# Mutating a nanobody against the ryanodine receptor

The target was the ryanodine receptor Ryr, possibly a single domain of it.

Target sequence: MTYTPEPIDTAGIELPEEVDELVELLARHVHDTWARGRMAEGWHYGPQMDLEKRVRPDLVPYNDLPETEKDYDRRTAIETLKMIISLGYTIEKKKS

Starting nanobody, numbered sequentially along the chain: QVQLQESGGGLVQPGGSLRLSCAASGFTEPALRMSWVRQAPGEGREWVSDIRVLQGTIYYADSVKGRFTIARDNVKNTLYLLMDSLKSDDTAVYYCARYVFDIDSGVKRTYWGQGTQVTVSS

The predicted pose of the binder on its target:
Amino acid sequence: MTYTPEPIDTAGIELPEEVDELVELLARHVHDTWARGRMAEGWHYGPQMDLEKRVRPDLVPYNDLPETEKDYDRRTAIETLKMIISLGYTIEKKKS
Amino acid sequence: QVQLQESGGGLVQPGGSLRLSCAASGFTEPALRMSWVRQAPGEGREWVSDIRVLQGTIYYADSVKGRFTIARDNVKNTLYLLMDSLKSDDTAVYYCARYVFDIDSGVKRTYWGQGTQVTVSS
């Protein structure tokens, strides 16, 4: 059976302007959380993927990722925020 | 040093076309939003067009809808404004603006270019 991804349909959802700043913050947070988990499991940085030695090239700071990889993280963050809104939640930043 | 540098302005006849460019350099964070804003002599600044960079949503002022197109080149970090069917009312200095959020400091900043003159002679 072939895996076909079926994310929630977020067409027509426009994020509130005040959450634009969350996209980059979330992209970095998710990357760092993932990287910490990988490192705790014995993964280390190396320039080439090696599953047996648990080496992967993406165990670097978020800012050192290629822009194409950061763009995947940004799109995931955008879609996560849209999904939350599509399920009937609101996202508000407390006034300072 | 962060910098925004506009180019592409000039003198054009009514009905003509121009392409403005805004090259960004030295920025470490992606923009939240980029804008074109214009100012005619003796007038206040008039918003022209926005792009919400990460979401890709584009907005236009009513006075330019259907005539102007905003576009981005992510590789060159350059914002464009393609202006068609130019009118004398479009004569102005055109500025680009880049709105950034520095995620390390939590500070929002707006950067402006120096502007490029567009003159539509009738």

Every verdict on binding came from a predicted score for the interface, and the structures too were computed rather than measured.

## Design 1: E29D, F101L, D104Y

Three mutations were made in the starting nanobody, which was the first parent, or best design so far. Its Glu29, in CDR1, had no consistent partner. In CDR3, Phe101 rested against target Glu21 and Leu25, and binder Asp104 formed a salt bridge with target Arg28.

Predicted affinity fell, and the parent was kept. The model could not place the variant with confidence, so there were no new contacts to read. A smaller side chain at 101 or the lost charge at 104 could have been responsible.

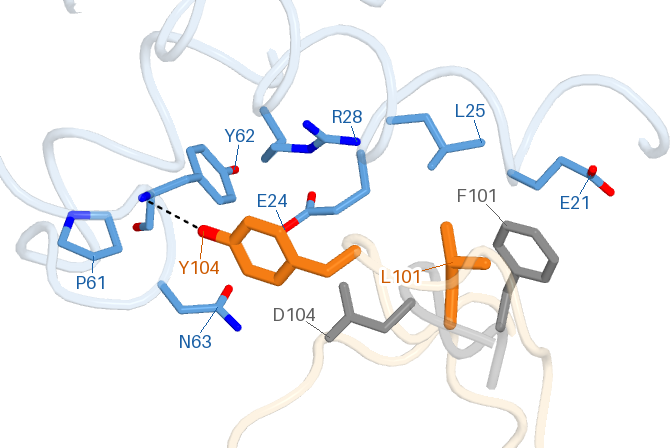
Binder mutations D104Y and F101L are shown with target Glu21, Leu25, Arg28 and Tyr62, with old side chains in gray, new ones in orange and target residues in blue. Here and below, any dashes link polar atoms that lie close in one sampled model; the text follows the consensus of the predictions, so the two can differ.

## Design 2: R52N, Q55W, K108S

The parent's Arg52, in CDR2, made salt bridges with target Glu14 and Asp20 and hydrogen bonds to the target backbone at Leu15 and Pro16. Binder Gln55 touched that same leucine and hydrogen-bonded to its backbone, while Lys108 in CDR3 paired with target Glu21.

The design was inferior by the score and was dropped. No reliable complex emerged. Removing two positive charges that faced acidic residues probably hurt, though the bulky tryptophan may also have contributed.

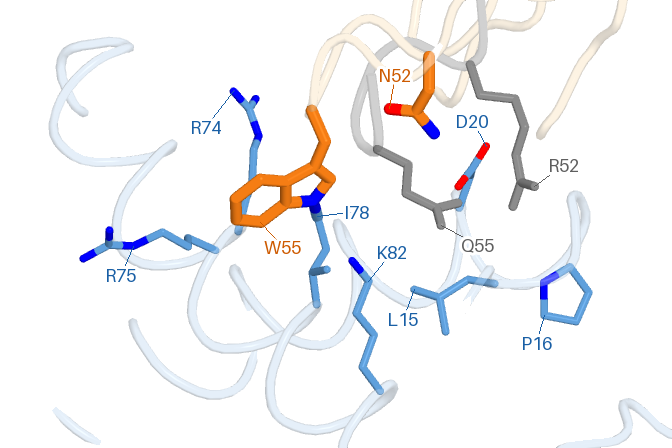
Binder mutations Q55W and R52N are shown with target Leu15, Pro16, Asp20 and Ile78.

## Design 3: F101R

This mutation put arginine in place of the CDR3 phenylalanine that lay against target Glu21 and Leu25.

Computed binding went down, leaving the parent in place, and the variant's position on the target was uncertain. A nearby glutamate can make arginine look attractive, but the site seemed to suit a ring that could cover the leucine and the nonpolar stem of the glutamate.

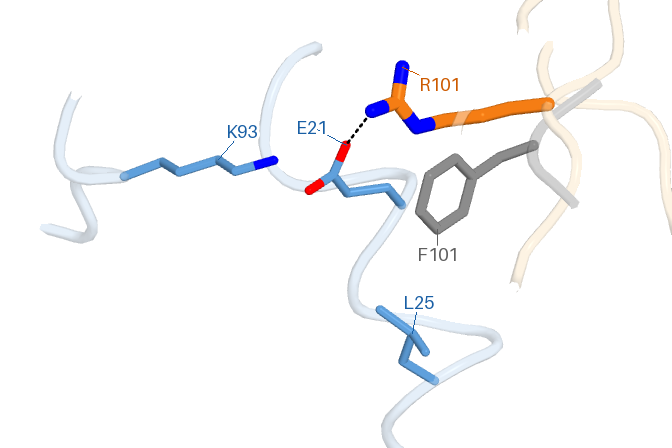
Binder mutation F101R is shown with target Glu21, Leu25 and Lys93.

## Design 4: L32K, T57N, K108Y

In the parent, Leu32 of CDR1 leaned on target Asp20, Thr57 of CDR2 grazed target Glu14, and Lys108 of CDR3 formed a salt bridge with target Glu21.

Together these mutations were predicted to impair binding, and the design was discarded. It gave no trustworthy structure. Perhaps a new lysine at 32 could not replace the already paired one at 108, since the placement of a charge matters as well as its sign.

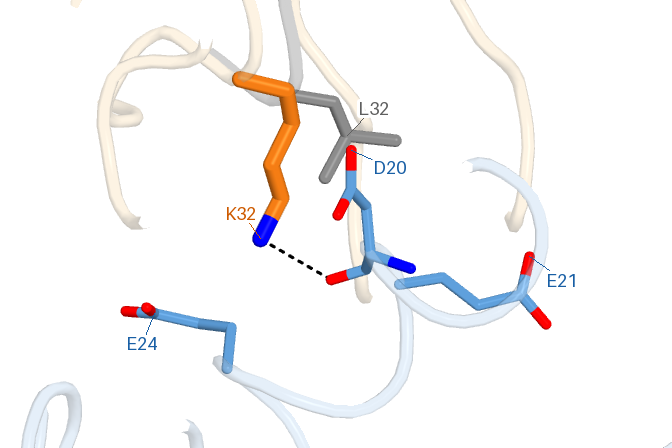
Binder mutation L32K is shown with target Asp20, Glu21 and Glu24.

## Design 5: L54I, F101L

Both mutations exchanged one hydrophobic side chain for another. Leu54 in CDR2 had touched target Val23, and Phe101 in CDR3 had covered target Glu21 and Leu25.

By the model, this design was less likely to bind, so the parent stayed. No bound arrangement was convincing. Isoleucine branches closer to the backbone than leucine, and leucine lacks the flat face of phenylalanine, so either change of shape might have loosened the fit.

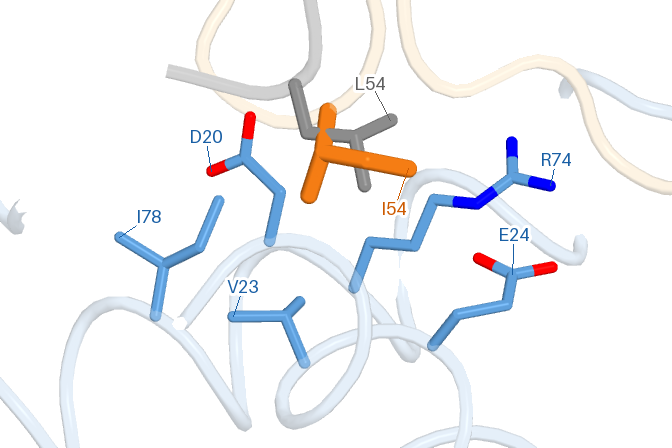
Binder mutation L54I is shown with target Val23, Arg74 and Ile78.

## Design 6: D104R

Here the charge was reversed at binder Asp104, the CDR3 partner of target Arg28.

Predicted affinity dropped and the mutation was rejected. Although the complex could not be modelled reliably, the likely explanation was simple: an attractive pair had given way to two positive side chains that would repel each other.

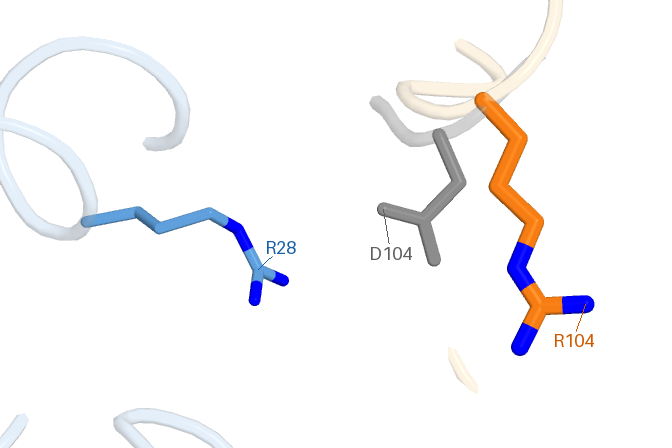
Binder mutation D104R is shown with target Arg28.

## Design 7: R33H

Arg33 in CDR1, which formed a salt bridge with target Glu17, became histidine.

The score put this variant below the parent, which was retained. Its contacts could not be established. Histidine is shorter than arginine and mostly uncharged at neutral pH, so it probably could not sustain the salt bridge.

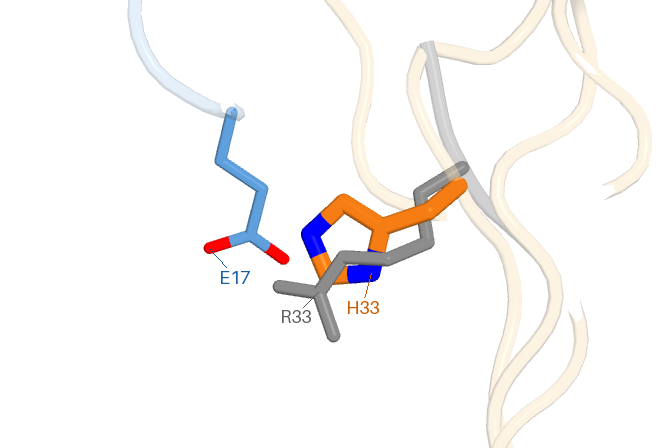
Binder mutation R33H is shown with target Glu17.

## Design 8: F101N, D104Y

Two CDR3 residues changed: Phe101, which sat against target Glu21 and Leu25, and Asp104, which paired with target Arg28.

Computed binding declined, and neither mutation was kept. The model found no dependable placement. A small polar asparagine would be a poor cover for leucine, and tyrosine offers arginine no countercharge, but the two effects could not be separated.

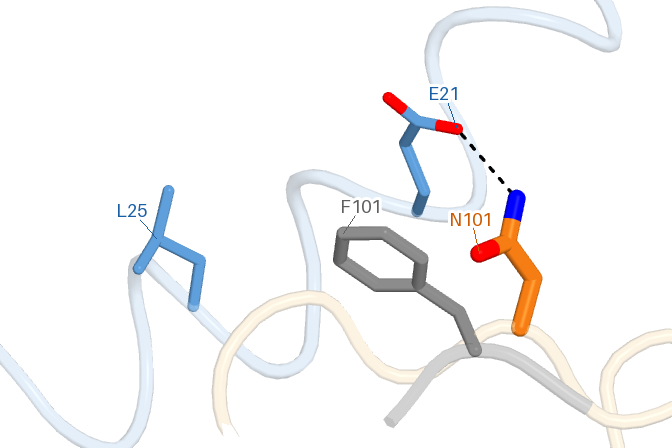
Binder mutation F101N is shown with target Glu21 and Leu25.

## Design 9: L54F

Leu54 in CDR2, whose contact was with target Val23, was replaced by phenylalanine.

Predicted affinity rose, and this design became the parent. The ring still met target Val23 and also reached Arg74 and Ile78, on another helical stretch of the target. As the only mutation, L54F accounted for the gain, most likely because the larger side chain bridged the two stretches and buried more nonpolar surface.

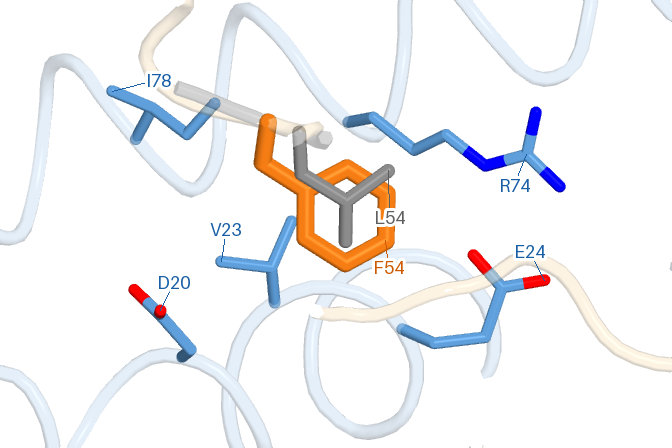
Binder mutation L54F is shown with target Val23, Arg74 and Ile78.

## Design 10: P30I, Q55F

In the new parent, Pro30 of CDR1 rested on target Glu24. Gln55 of CDR2 touched target Leu15 and hydrogen-bonded to its backbone.

The pair was predicted to improve binding, and both mutations were carried forward. Binder Ile30 kept the contact with target Glu24. Binder Phe55 gave up the hydrogen bond but settled among target Leu15, Val19, Asp20, Val23 and Ile78. Meanwhile, binder Arg52 lost its salt bridge to target Glu14 and its contact with target Glu17.

Covering a largely hydrophobic patch plausibly outweighed those losses. The contacts pointed toward Q55F, but a contribution from P30I could not be excluded.

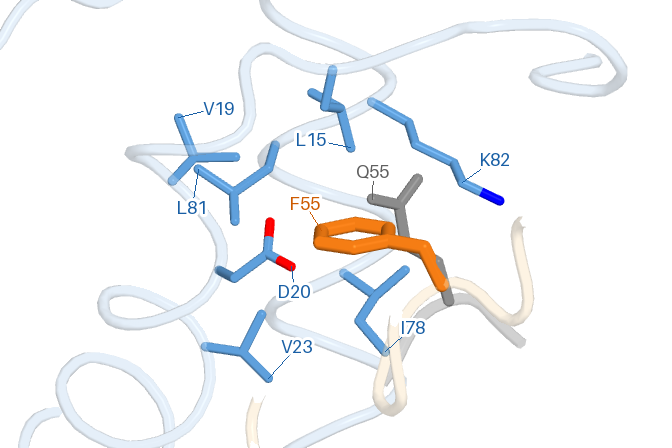
Binder mutation Q55F is shown with target Leu15, Val19, Asp20, Val23 and Ile78.

## Design 11: F54N, F55E

Polar residues replaced both CDR2 rings. Binder Phe54 had touched target Val23, Arg74 and Ile78, and binder Phe55 had covered the adjoining target patch around Leu15 and Val19.

This design was inferior by the score and was set aside. Binder Asn54 hydrogen-bonded to target Glu24 and touched target Arg74, while binder Glu55 contacted target Leu15 and hydrogen-bonded to its backbone. Elsewhere, binder Arg52 regained its bridge to target Glu14, binder Ile103 reached target Tyr62, and binder Asp50 came near the like-charged target Glu17.

Neither mutated position touched target Val23 or Ile78 any longer, and the new polar bonds apparently did not repay that lost hydrophobic contact.

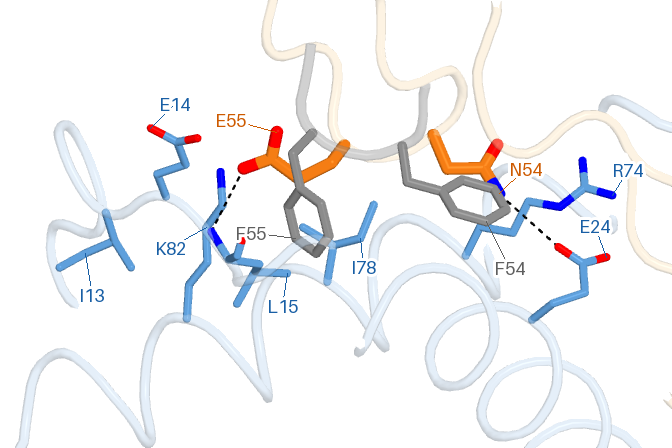
Binder mutations F55E and F54N are shown with target Leu15, Glu24, Arg74 and Ile78.

## Design 12: R52H

Histidine replaced binder Arg52, which in this parent paired with target Asp20 and hydrogen-bonded to the target backbone at Leu15 and Pro16.

Computed binding went down sharply, so the arginine stayed. Binder His52 touched and hydrogen-bonded to target Glu17 but made none of the old interactions. Binder Phe55 also lost target Ile78, although binder Lys108 gained packing against target Glu21. Histidine seemed to lack the reach, charge and hydrogen-bond donors needed to hold an acid and the backbone at once.

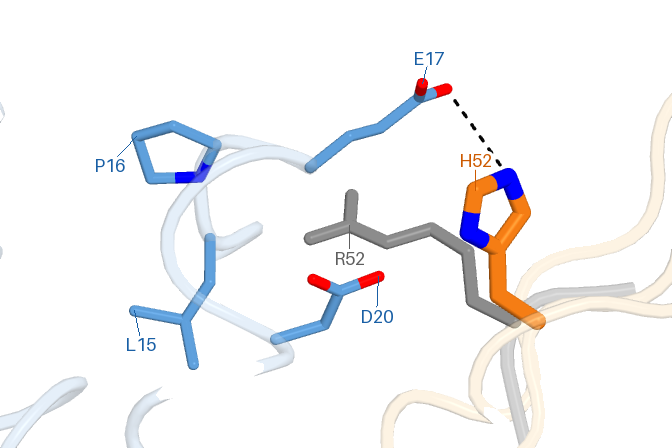
Binder mutation R52H is shown with target Leu15, Pro16, Glu17 and Asp20.

## Design 13: R33Q, R52T, F54N

Binder Arg33 had paired with target Glu17, and binder Arg52 with target Asp20 and the nearby backbone. Binder Phe54 had spanned target Val23, Arg74 and Ile78.

The model judged this design far less likely to bind, and the parent stood. No credible complex was obtained. Removing two charged anchors and an aromatic contact together could explain the large fall, though the share of each was unknown.

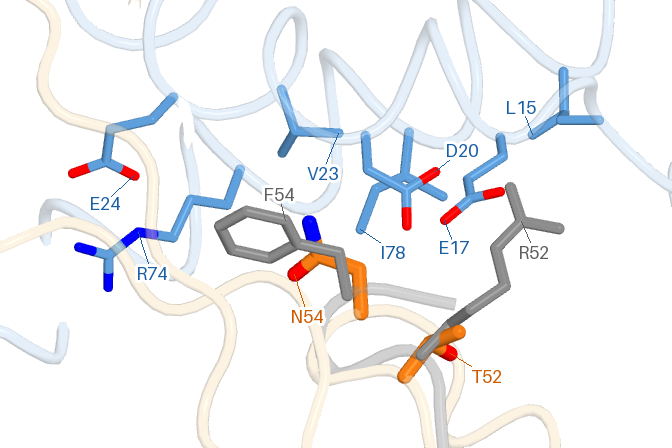
Binder mutations F54N and R52T are shown with target Leu15, Asp20, Val23 and Ile78, with the variant laid onto the parent's pose.

## Design 14: R33K, T57N, I103L

The parent's Arg33 formed a salt bridge with target Glu17, while binder Thr57 had no stable contact. Ile103 in CDR3 lay against target Glu24, Leu25 and Arg28, and its backbone hydrogen-bonded to that arginine.

Computed binding went up, and all three mutations passed into the parent. Binder Lys33 preserved the salt bridge, and binder Asn57 only brushed target Glu14. Binder Leu103 kept the isoleucine's interactions and added target Tyr62. Target Glu17 also regained contact with binder Arg52, while coming close to the negative charge of binder Asp50.

The wider reach of leucine was one plausible reason for the gain, but none of the three mutations was tested alone.

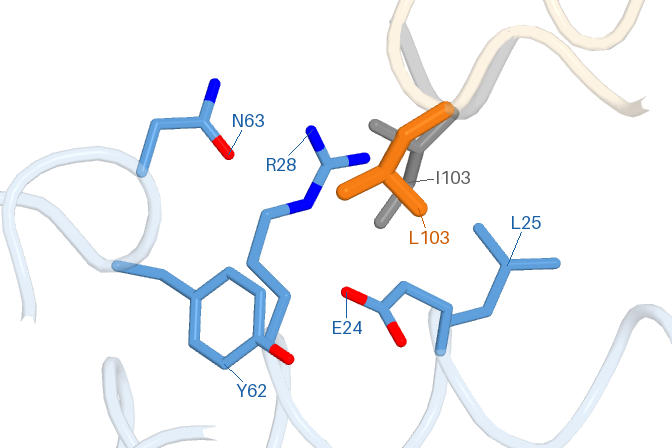
Binder mutation I103L is shown with target Glu24, Leu25, Arg28 and Tyr62.

## Design 15: R52Y

Tyrosine took the place of binder Arg52, which touched target Glu17, paired with target Asp20 and hydrogen-bonded to the target backbone at Leu15 and Pro16.

Predicted affinity fell steeply, and the parent was unchanged. The variant could not be positioned reliably. Taken with R52H, the result suggested that a ring, even one able to hydrogen-bond, was no substitute for arginine's charged guanidinium group.

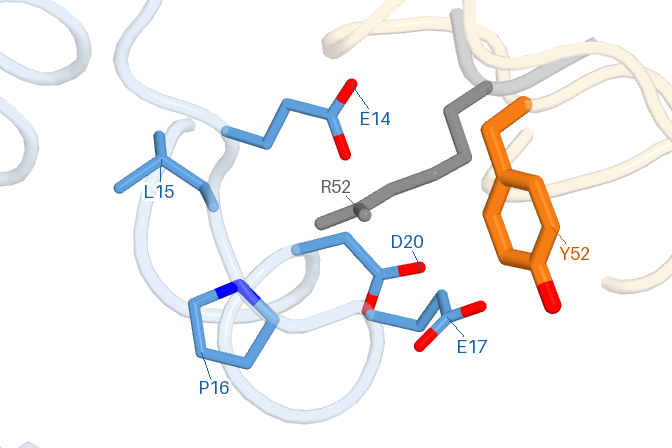
Binder mutation R52Y is shown with target Leu15, Pro16, Glu17 and Asp20.

## Design 16: Y59H

Tyr59 in CDR2, which hydrogen-bonded to target Glu14, became histidine.

Computed binding was essentially unchanged, and the parent was kept. Binder His59 made a hydrogen bond to the same glutamate. Binder Arg52 recovered its salt bridge with target Glu14, while binder Leu103 lost touch with target Tyr62. Either donor seemed adequate at 59, and the other shifts may have offset each other.

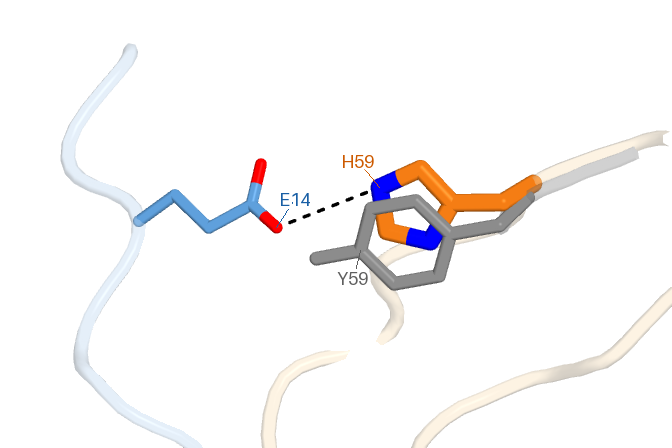
Binder mutation Y59H is shown with target Glu14.

## Design 17: F54I

Isoleucine replaced binder Phe54, which lay across target Val23, Arg74 and Ile78.

The mutation was predicted to impair binding greatly and was not adopted. Binder Ile54 still touched target Val23 and Ile78 but no longer reached target Arg74. A restored salt bridge between binder Arg52 and target Glu14 did not compensate. As with the original leucine, hydrophobicity alone appeared to offer less than a broad, flat ring.

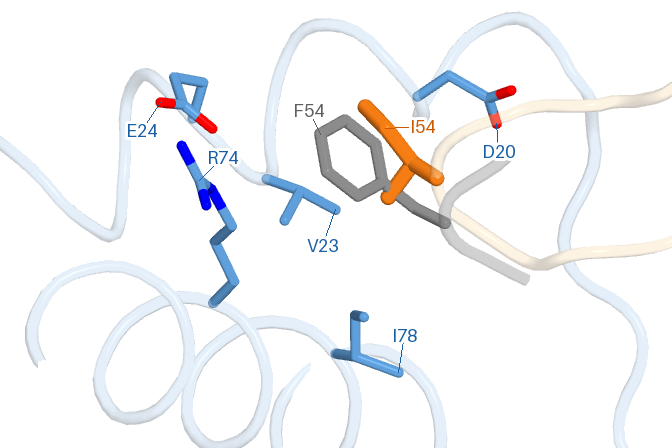
Binder mutation F54I is shown with target Val23, Arg74 and Ile78.

## The final design

Design 14 was the best overall, carrying P30I, R33K, L54F, Q55F, T57N and I103L. It was far superior to the starting nanobody by the score, and its interface was predicted with moderate confidence.

Final sequence: QVQLQESGGGLVQPGGSLRLSCAASGFTEIALKMSWVRQAPGEGREWVSDIRVFFGNIYYADSVKGRFTIARDNVKNTLYLLMDSLKSDDTAVYYCARYVFDLDSGVKRTYWGQGTQVTVSS

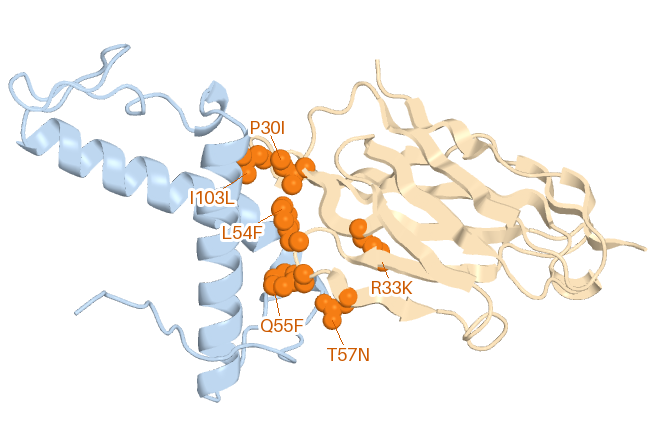
The whole final complex is shown with the target in pale blue, the binder in pale orange and the side chains that differ from the start as orange spheres.

## What this target wanted from a binder

The predictions favored phenylalanines at binder positions 54 and 55, covering target Leu15, Val19, Val23 and Ile78 and reaching target Arg74. The evidence was firmest at 54, where single mutations showed the ring outperforming both leucine and isoleucine. In CDR3, the preferred design placed Phe101 and Leu103 around target Leu25, although the leucine at 103 was never tested alone.

Around that packing, the model favored matched charges. Binder Arg52, holding target Asp20 and the neighboring backbone, was especially sensitive to replacement. Binder position 33 suited lysine or arginine opposite target Glu17, and binder Asp104 suited target Arg28. Binder Lys108 paired with target Glu21, but was only ever changed alongside other residues. At binder position 59, either tyrosine or histidine supplied the hydrogen bond to target Glu14.

By these predictions, the changes to avoid were replacing binder Arg52, removing the positive charge at 33, reversing the charge at 104, and trading the rings at 54, 55 or 101 for smaller or polar side chains.